# Editing an antibody against ribosomal protein uL29

The target was uL29, a protein of the large ribosomal subunit, from Cyanobacteriota. The modelled site was mostly helical, with a few loop residues near the start of the chain.

Target sequence: MPMPKIADARALSDEELSQEIYAVKKELFELRLQQATRQLNQPHLIRLRKHKLAQLLTVESERKRGKSLSSTQTQKEE

Starting antibody Fv: VH: QVQLVQSGAEVKKPGASVKVSCKAFGYIEPDYFMHWVRQAPGQGLEWVGWIYGSNGKTNYAQKFQGRVTMTRDTSISTAYMELSRLRSDDTAVYYCARSPFGSLGEGIWGQGTMVTVSS VL: DIQMTQSPSSVSASVGDRVTIACRASESVDDRLNWYQQRPGKAPQLLIYAADELASGVPSRFSGSGSGTDFTLTINSLQPEDFATYYCQQGYGKSRTFGGGTKLEIK

Backbone model:
Amino acid sequence: MPMPKIADARALSDEELSQEIYAVKKELFELRLQQATRQLNQPHLIRLRKHKLAQLLTVESERKRGKSLSSTQTQKEE
Amino acid sequence: QVQLVQSGAEVKKPGASVKVSCKAFGYIEPDYFMHWVRQAPGQGLEWVGWIYGSNGKTNYAQKFQGRVTMTRDTSISTAYMELSRLRSDDTAVYYCARSPFGSLGEGIWGQGTMVTVSS
Amino acid sequence: DIQMTQSPSSVSASVGDRVTIACRASESVDDRLNWYQQRPGKAPQLLIYAADELASGVPSRFSGSGSGTDFTLTINSLQPEDFATYYCQQGYGKSRTFGGGTKLEIK
């Protein structure tokens, strides 16, 4: 499973970003429930989804400040 | 690998409705946008809208608001686009296209469905 | 809606040439600009997203640049399979809109 890049999140519209944040939060809840009930077969998924969510929330925060952070510099930031 | 297969060509009279299906095959991720895009013969691409697979939320281009309905049936991995009150300028190839989870840069398109509205 | 203007509307070039296609938005779309390739009789395919990110499986001879309102698709060392129509698409607004397309003819 490829690691999400922040540029991938920046390609989303505001509506799409909101939907992805919701979807990842829902998946994290489900994974945590599986972990708590000892049903989680792939325990690394929680960390990967947290990373994806952090990137999505970073982009959301940037847009709430009224602009994408350093839009001309984004290809060099990781 | 995901593949999108659309329903066959349709010929409709003005005023009728058409419902195009788009079935996903292969490994299916639960959270995805299914976009619909059309192209009149010899013309450019026009975005119609999207439906989000897991919850059925929709977003339509204003031009189609009130005439388009997008739905899905997750049990058979199929999305639908219905366009009502057809007119001759709705004649176009209608494509579905998917934004895959975890790799936002991949675009997977159906083969297209020709809808002809004859006056 | 945000209007997208592509130029030129068509271009003829030879195999091996470098081709540049421009796309201008009526208002800033930040970096939320995609490029699609459509070969005759085929569905469009994503080439570039987020202004400059190559989609999976796209050859490195394709590149994108720009931000805000002005964007460029560049094809280095044109190949016979690159004969197609190219569309930009903004993904900033609530609605997505496409440019009018640029038809690339290869001699």

All structures here were computed, and each verdict reflects a prediction about the interface rather than an affinity measurement. Each step edited the current lead, the best design so far. Numbering runs sequentially along each chain, not by an antibody scheme. Binder residues are marked VH or VL, and the rest are the target's.

## Step 1: VH aspartate 31 to threonine, VH lysine 57 to asparagine

This pair ranked better and became the current lead. The starting antibody could not be placed reliably, but now VH Thr31 in CDR-H1 hydrogen-bonded to target Lys52, and VH Asn57 in CDR-H2 to Gln19. Either neutral, polar replacement could have been responsible.

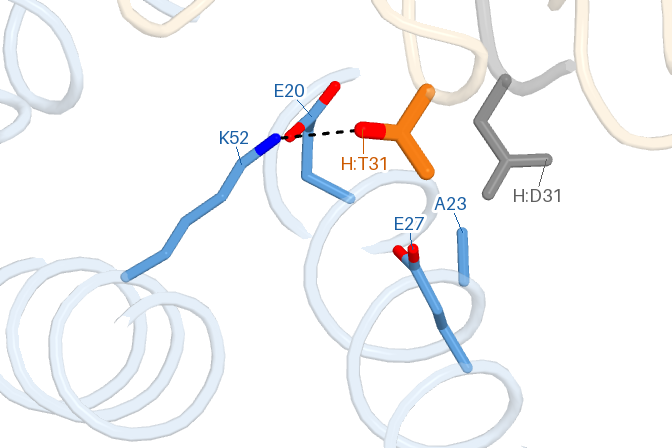
VH aspartate 31 to threonine, old side chain gray and new orange, with target Glu20, Ala23, Glu27 and Lys52 in blue. In every panel, a dashed line is a polar contact in that particular model; a bond that most other predictions lack is treated as absent in the text.

## Step 2: VH tyrosine 52 to phenylalanine, VH serine 54 to phenylalanine

These CDR-H2 edits outperformed the current lead in silico, and both were kept. VH Phe52 gave up a hydrogen bond to Glu20 but still lay against Gln19, Glu20 and Ala23. Where serine had grazed Ala23, VH Phe54 covered Ala23 and Lys26, plausibly burying more nonpolar surface. VH Glu29 also gained a salt bridge with Lys52.

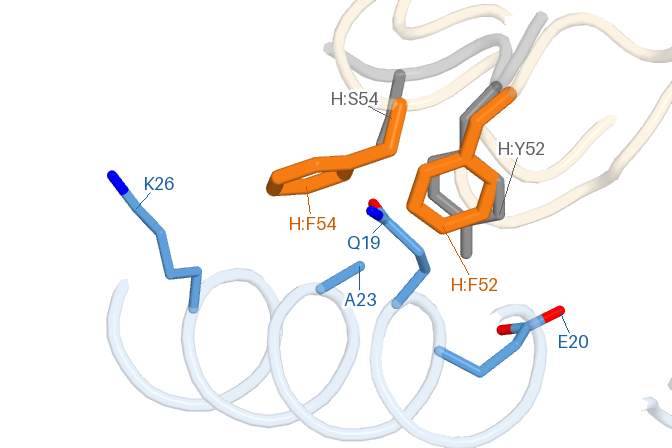
VH tyrosine 52 and serine 54 to phenylalanine, with target Gln19, Glu20, Ala23 and Lys26.

## Step 3: VL arginine 32 to tryptophan

The variant ranked far worse. In CDR-L1, arginine had formed a salt bridge with Asp14 despite sitting near the positive Arg63. Tryptophan rested against both, suggesting that the charge pair was worth more than relief from repulsion.

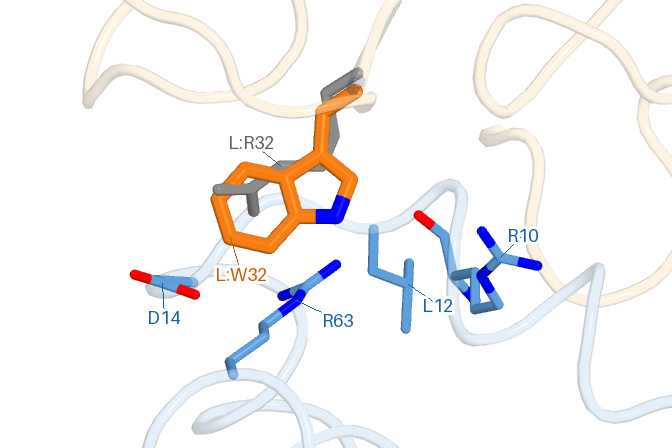
VL arginine 32 to tryptophan, with target Asp14 and Arg63.

## Step 4: VH phenylalanine 54 to tryptophan, VL glycine 91 to arginine

This design was expected to be a much weaker binder. Yet VH Trp54 extended its packing to Tyr22, while VL Arg91 in CDR-L3 replaced glancing contacts with a hydrogen bond to the Ala11 backbone and a salt bridge to Glu16. These gains did not explain the drop, and neither edit was tested alone.

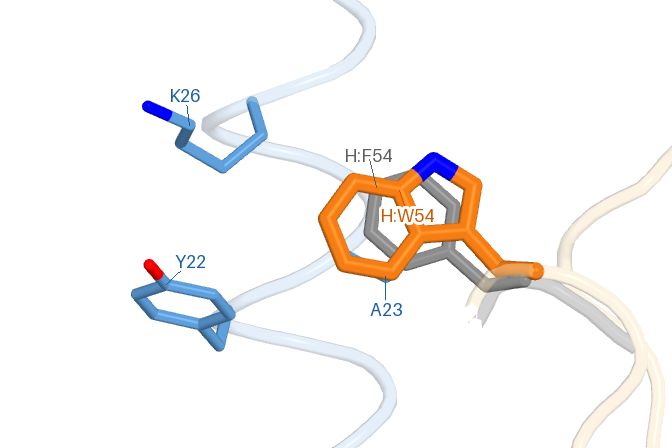
VH phenylalanine 54 to tryptophan, with target Tyr22, Ala23 and Lys26.

## Step 5: VH glycine 102 to leucine

Leucine at this CDR-H3 position ranked far worse, leaving no dependable model of the complex. Glycine had only brushed Pro2, Pro4 and Asp8, so its value may have been its small size or backbone freedom.

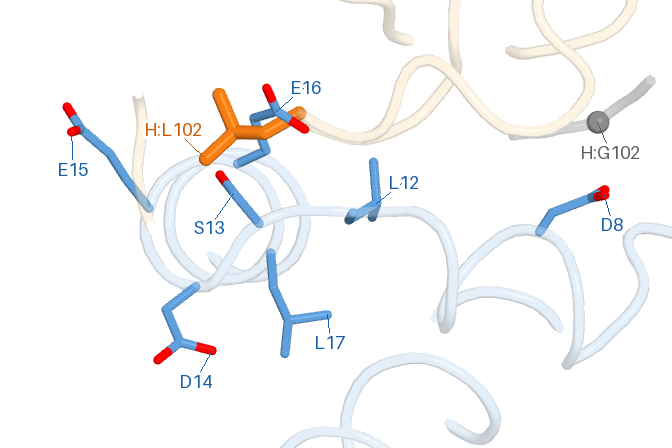
VH glycine 102 to leucine, overlaid on the earlier pose, with target Asp8 and Leu12 through Leu17.

## Step 6: VH phenylalanine 54 to leucine

The edit underperformed badly in silico. Leucine held on to Ala23 but no longer reached Lys26. VH Thr31 also lost its hydrogen bond to Lys52, and VH Phe52 its packing against Glu20. Hydrophobicity without the ring's reach was apparently insufficient.

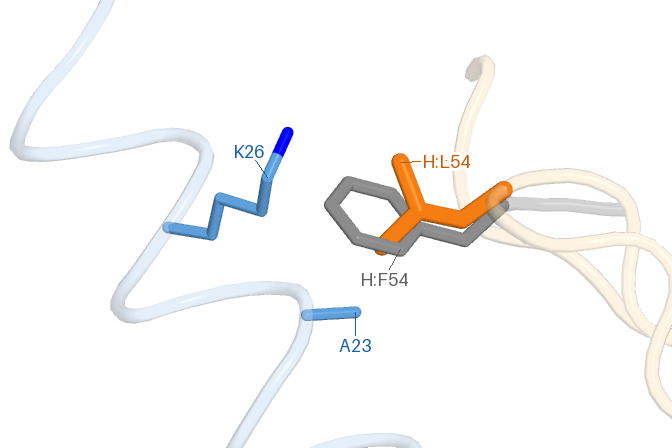
VH phenylalanine 54 to leucine, with target Ala23 and Lys26.

## Step 7: VH phenylalanine 33 to lysine, VL alanine 50 to glutamate

Together these ranked far worse, and the antibody's placement became uncertain. VH Phe33 in CDR-H1 had spanned Glu16, Gln19 and Glu20, while VL Ala50 in CDR-L2 had skimmed Arg10. Both new charges looked complementary, but losing the ring may have outweighed that.

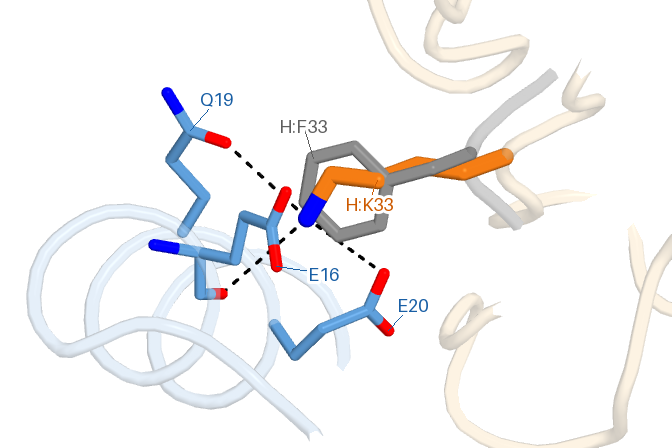
VH phenylalanine 33 to lysine, with target Glu16, Gln19 and Glu20.

## Step 8: VH phenylalanine 101 to tyrosine

The ranking hardly moved, so phenylalanine stayed. Both CDR-H3 rings contacted Asp8, Ala9, Lys52 and Leu56, with tyrosine trading Pro4 for Leu12 and Glu20. The hydroxyl seemed tolerated without adding value.

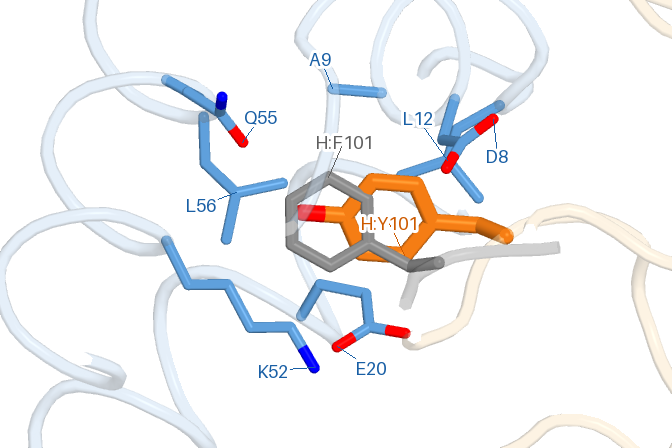
VH phenylalanine 101 to tyrosine, with target Asp8, Ala9, Leu12, Glu20, Lys52 and Leu56.

## Step 9: VL lysine 94 to arginine

This CDR-L3 edit ranked about level with the current lead and was not kept. Arginine lay against Glu15 as lysine had, and its added salt bridge brought no evident benefit.

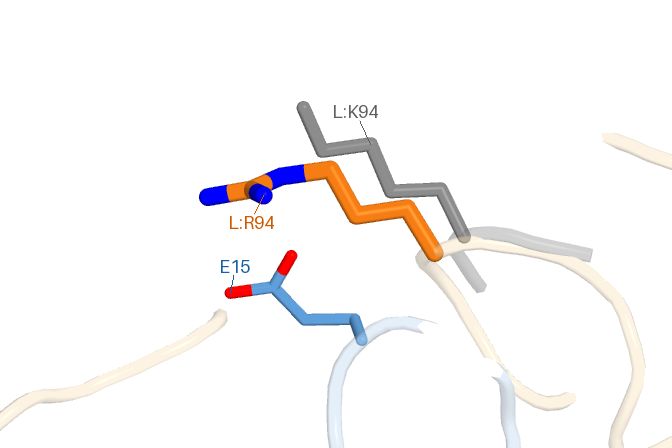
VL lysine 94 to arginine, with target Glu15.

## Step 10: VH glutamate 29 to tryptophan, VH asparagine 57 to glutamine

The result was expected to be a weaker binder. VH Glu29 in CDR-H1 had formed salt bridges with Arg49 and Lys52, whereas tryptophan merely leaned on them and Pro4. VH Gln57 kept the Gln19 hydrogen bond and added one to Glu15. The lost charge was a plausible cause, though not an isolated one.

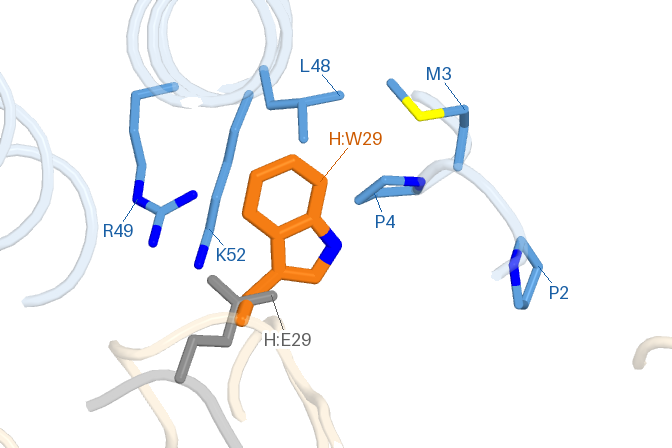
VH glutamate 29 to tryptophan, with target Pro4, Arg49 and Lys52.

## Step 11: VH phenylalanine 52 to isoleucine

Isoleucine ranked far worse and yielded no convincing binding position. Tyrosine and phenylalanine had both lain across Gln19, Glu20 and Ala23, so this helix face probably suited a flat ring better than a short, branched side chain.

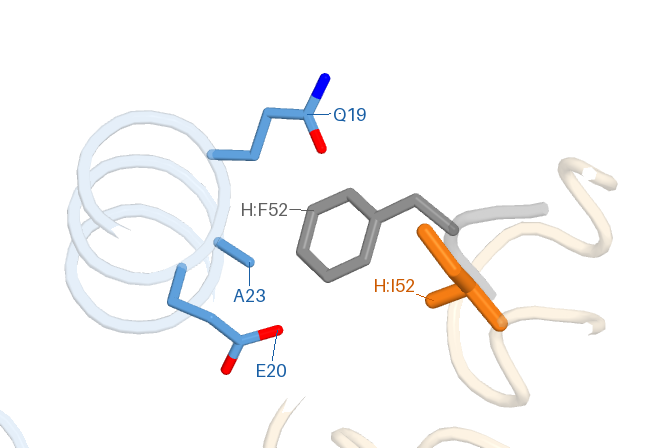
VH phenylalanine 52 to isoleucine, with target Gln19, Glu20 and Ala23.

## Step 12: VH glutamate 29 to phenylalanine, VL lysine 94 to arginine

In silico, the pair underperformed by a wide margin. VH Phe29 lost the salt bridges to Arg49 and Lys52 and found no lasting contact, while VL Arg94 paired with Glu15. Since that arginine alone had been neutral, the evidence pointed to replacing the glutamate.

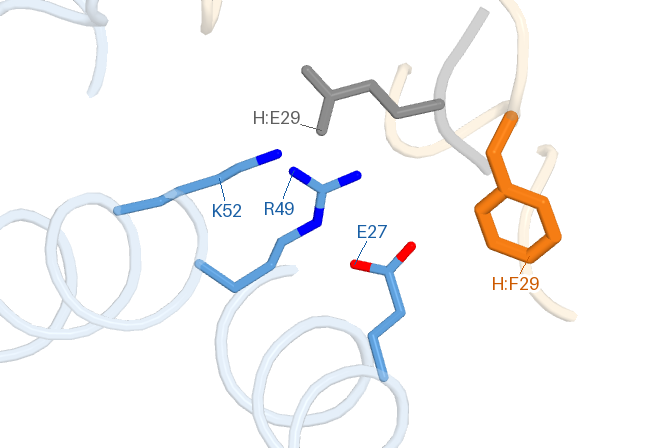
VH glutamate 29 to phenylalanine, with target Glu27, Arg49 and Lys52.

## Step 13: VH leucine 104 to alanine

This CDR-H3 edit ranked better and was carried forward. Leucine had pressed against Asp8, whereas alanine made no consistent contact. Elsewhere, VH Tyr27 gained packing with Pro2, VH Pro100 with Asp8 and VL Tyr49 with Arg10, while VH Phe101 left Pro4, Asp8 and Ala9. Removing bulk may have let the interface settle differently.

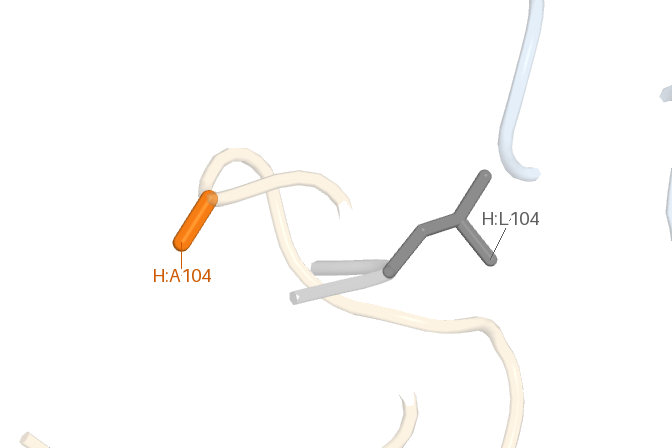
VH leucine 104 to alanine, with the earlier binder overlaid on the variant's pose.

## Step 14: VH glycine 107 to valine, VL lysine 94 to arginine

A much weaker binder was expected from this pair. VL Arg94 again bridged to Glu15, and neither residue at VH position 107 steadily touched the target. Within CDR-H3, VH Pro100 lost Asp8 while VH Phe101 gained Asp8, Ala9 and Leu12. Valine may have reshaped the loop, although the arginine had been tested alone only on the previous lead.

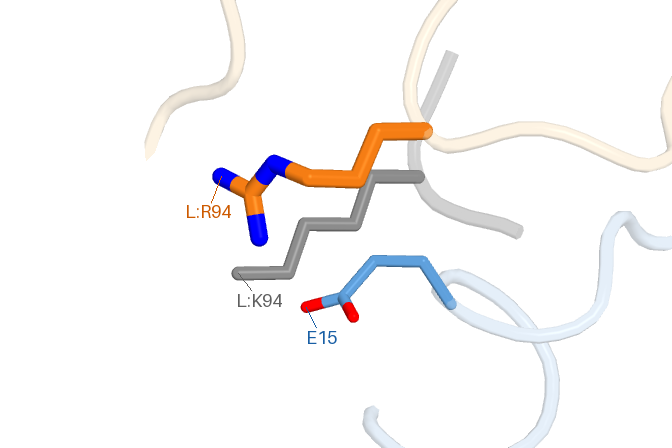
VL lysine 94 to arginine, beside target Glu15.

## Step 15: VL alanine 50 to leucine, VL glycine 91 to threonine

The combination ranked worse. VL Leu50 expanded a faint Arg10 contact into packing against Ala7, Arg10 and Ala11, but VL Thr91 lost glycine's backbone-to-backbone hydrogen bond with Asp14. Contacts shifted elsewhere too, including VH Trp50 leaving Gln19, so the cause remained ambiguous.

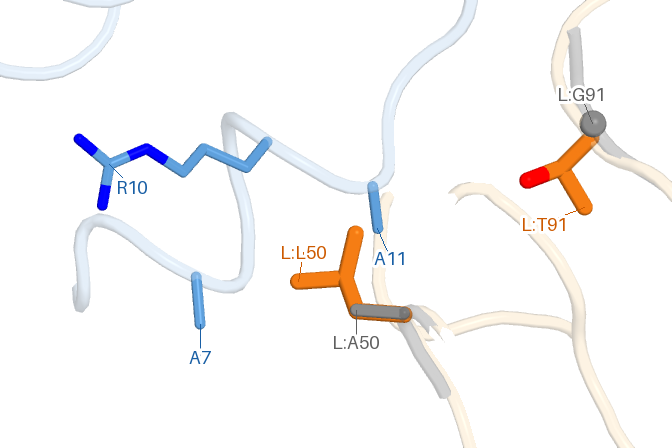
VL alanine 50 to leucine and glycine 91 to threonine, earlier binder overlaid on the variant's pose, with target Ala7, Arg10 and Ala11.

## Step 16: VL glycine 91 to threonine, VL lysine 94 to arginine

These edits underperformed heavily in silico. VL Arg94 formed its Glu15 salt bridge, and VL Thr91 exchanged the Asp14 hydrogen bond for one to the Ala11 backbone, which VL Arg96 lost. Threonine probably disturbed the close fit of CDR-L3.

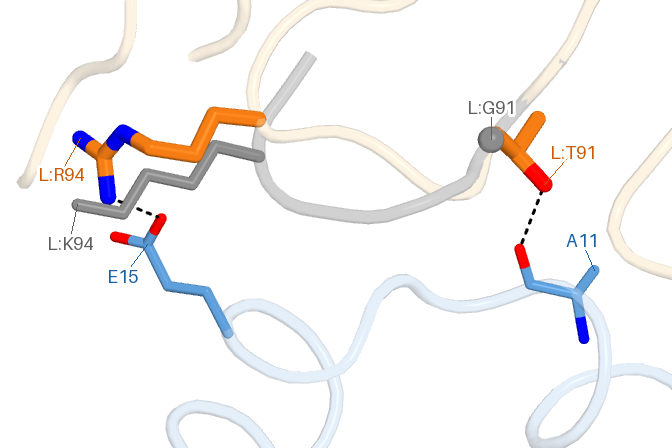
VL glycine 91 to threonine and lysine 94 to arginine, earlier binder overlaid on the variant's pose, with target Ala11 and Glu15.

## What the predictions favored

The best design came from step 13 and ranked far better than the start, with a moderately confident predicted interface. Its edits gave it VH Thr31, VH Phe52, VH Phe54, VH Asn57 and VH Ala104.

Final sequence: VH: QVQLVQSGAEVKKPGASVKVSCKAFGYIEPTYFMHWVRQAPGQGLEWVGWIFGFNGNTNYAQKFQGRVTMTRDTSISTAYMELSRLRSDDTAVYYCARSPFGSAGEGIWGQGTMVTVSS VL: DIQMTQSPSSVSASVGDRVTIACRASESVDDRLNWYQQRPGKAPQLLIYAADELASGVPSRFSGSGSGTDFTLTINSLQPEDFATYYCQQGYGKSRTFGGGTKLEIK

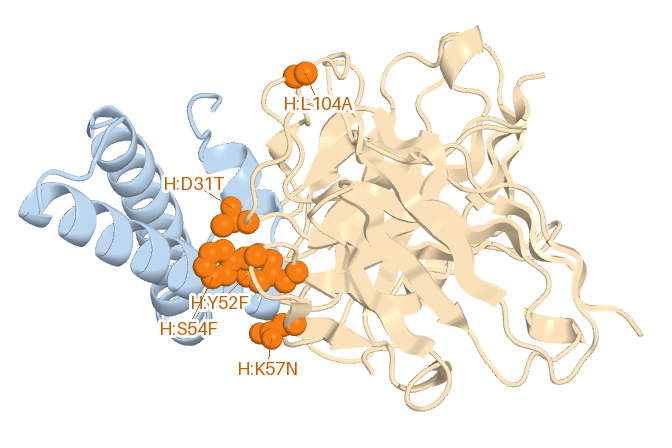
The final complex, target pale blue and binder pale orange, with side chains that differ from the start as orange spheres.

The predictions favored aromatic rings along the target helix from Glu15 to Glu27, supplied by VH Phe33, VH Trp50, VH Phe52 and VH Phe54. Around them, they favored small polar side chains at VH positions 31 and 57, an acid at VH position 29 facing Lys52, and arginine at VL position 32 facing Asp14. VL Arg96, never edited, added a salt bridge to Glu16.

Small residues were preferred at VH positions 102 and 104 and, judging from paired edits, probably at VH position 107 and VL position 91. The changes to avoid were aliphatic replacements for the CDR-H2 phenylalanines, aromatic replacements for the salt-bridging residues, and extra bulk at those loop glycines, even when it created new contacts.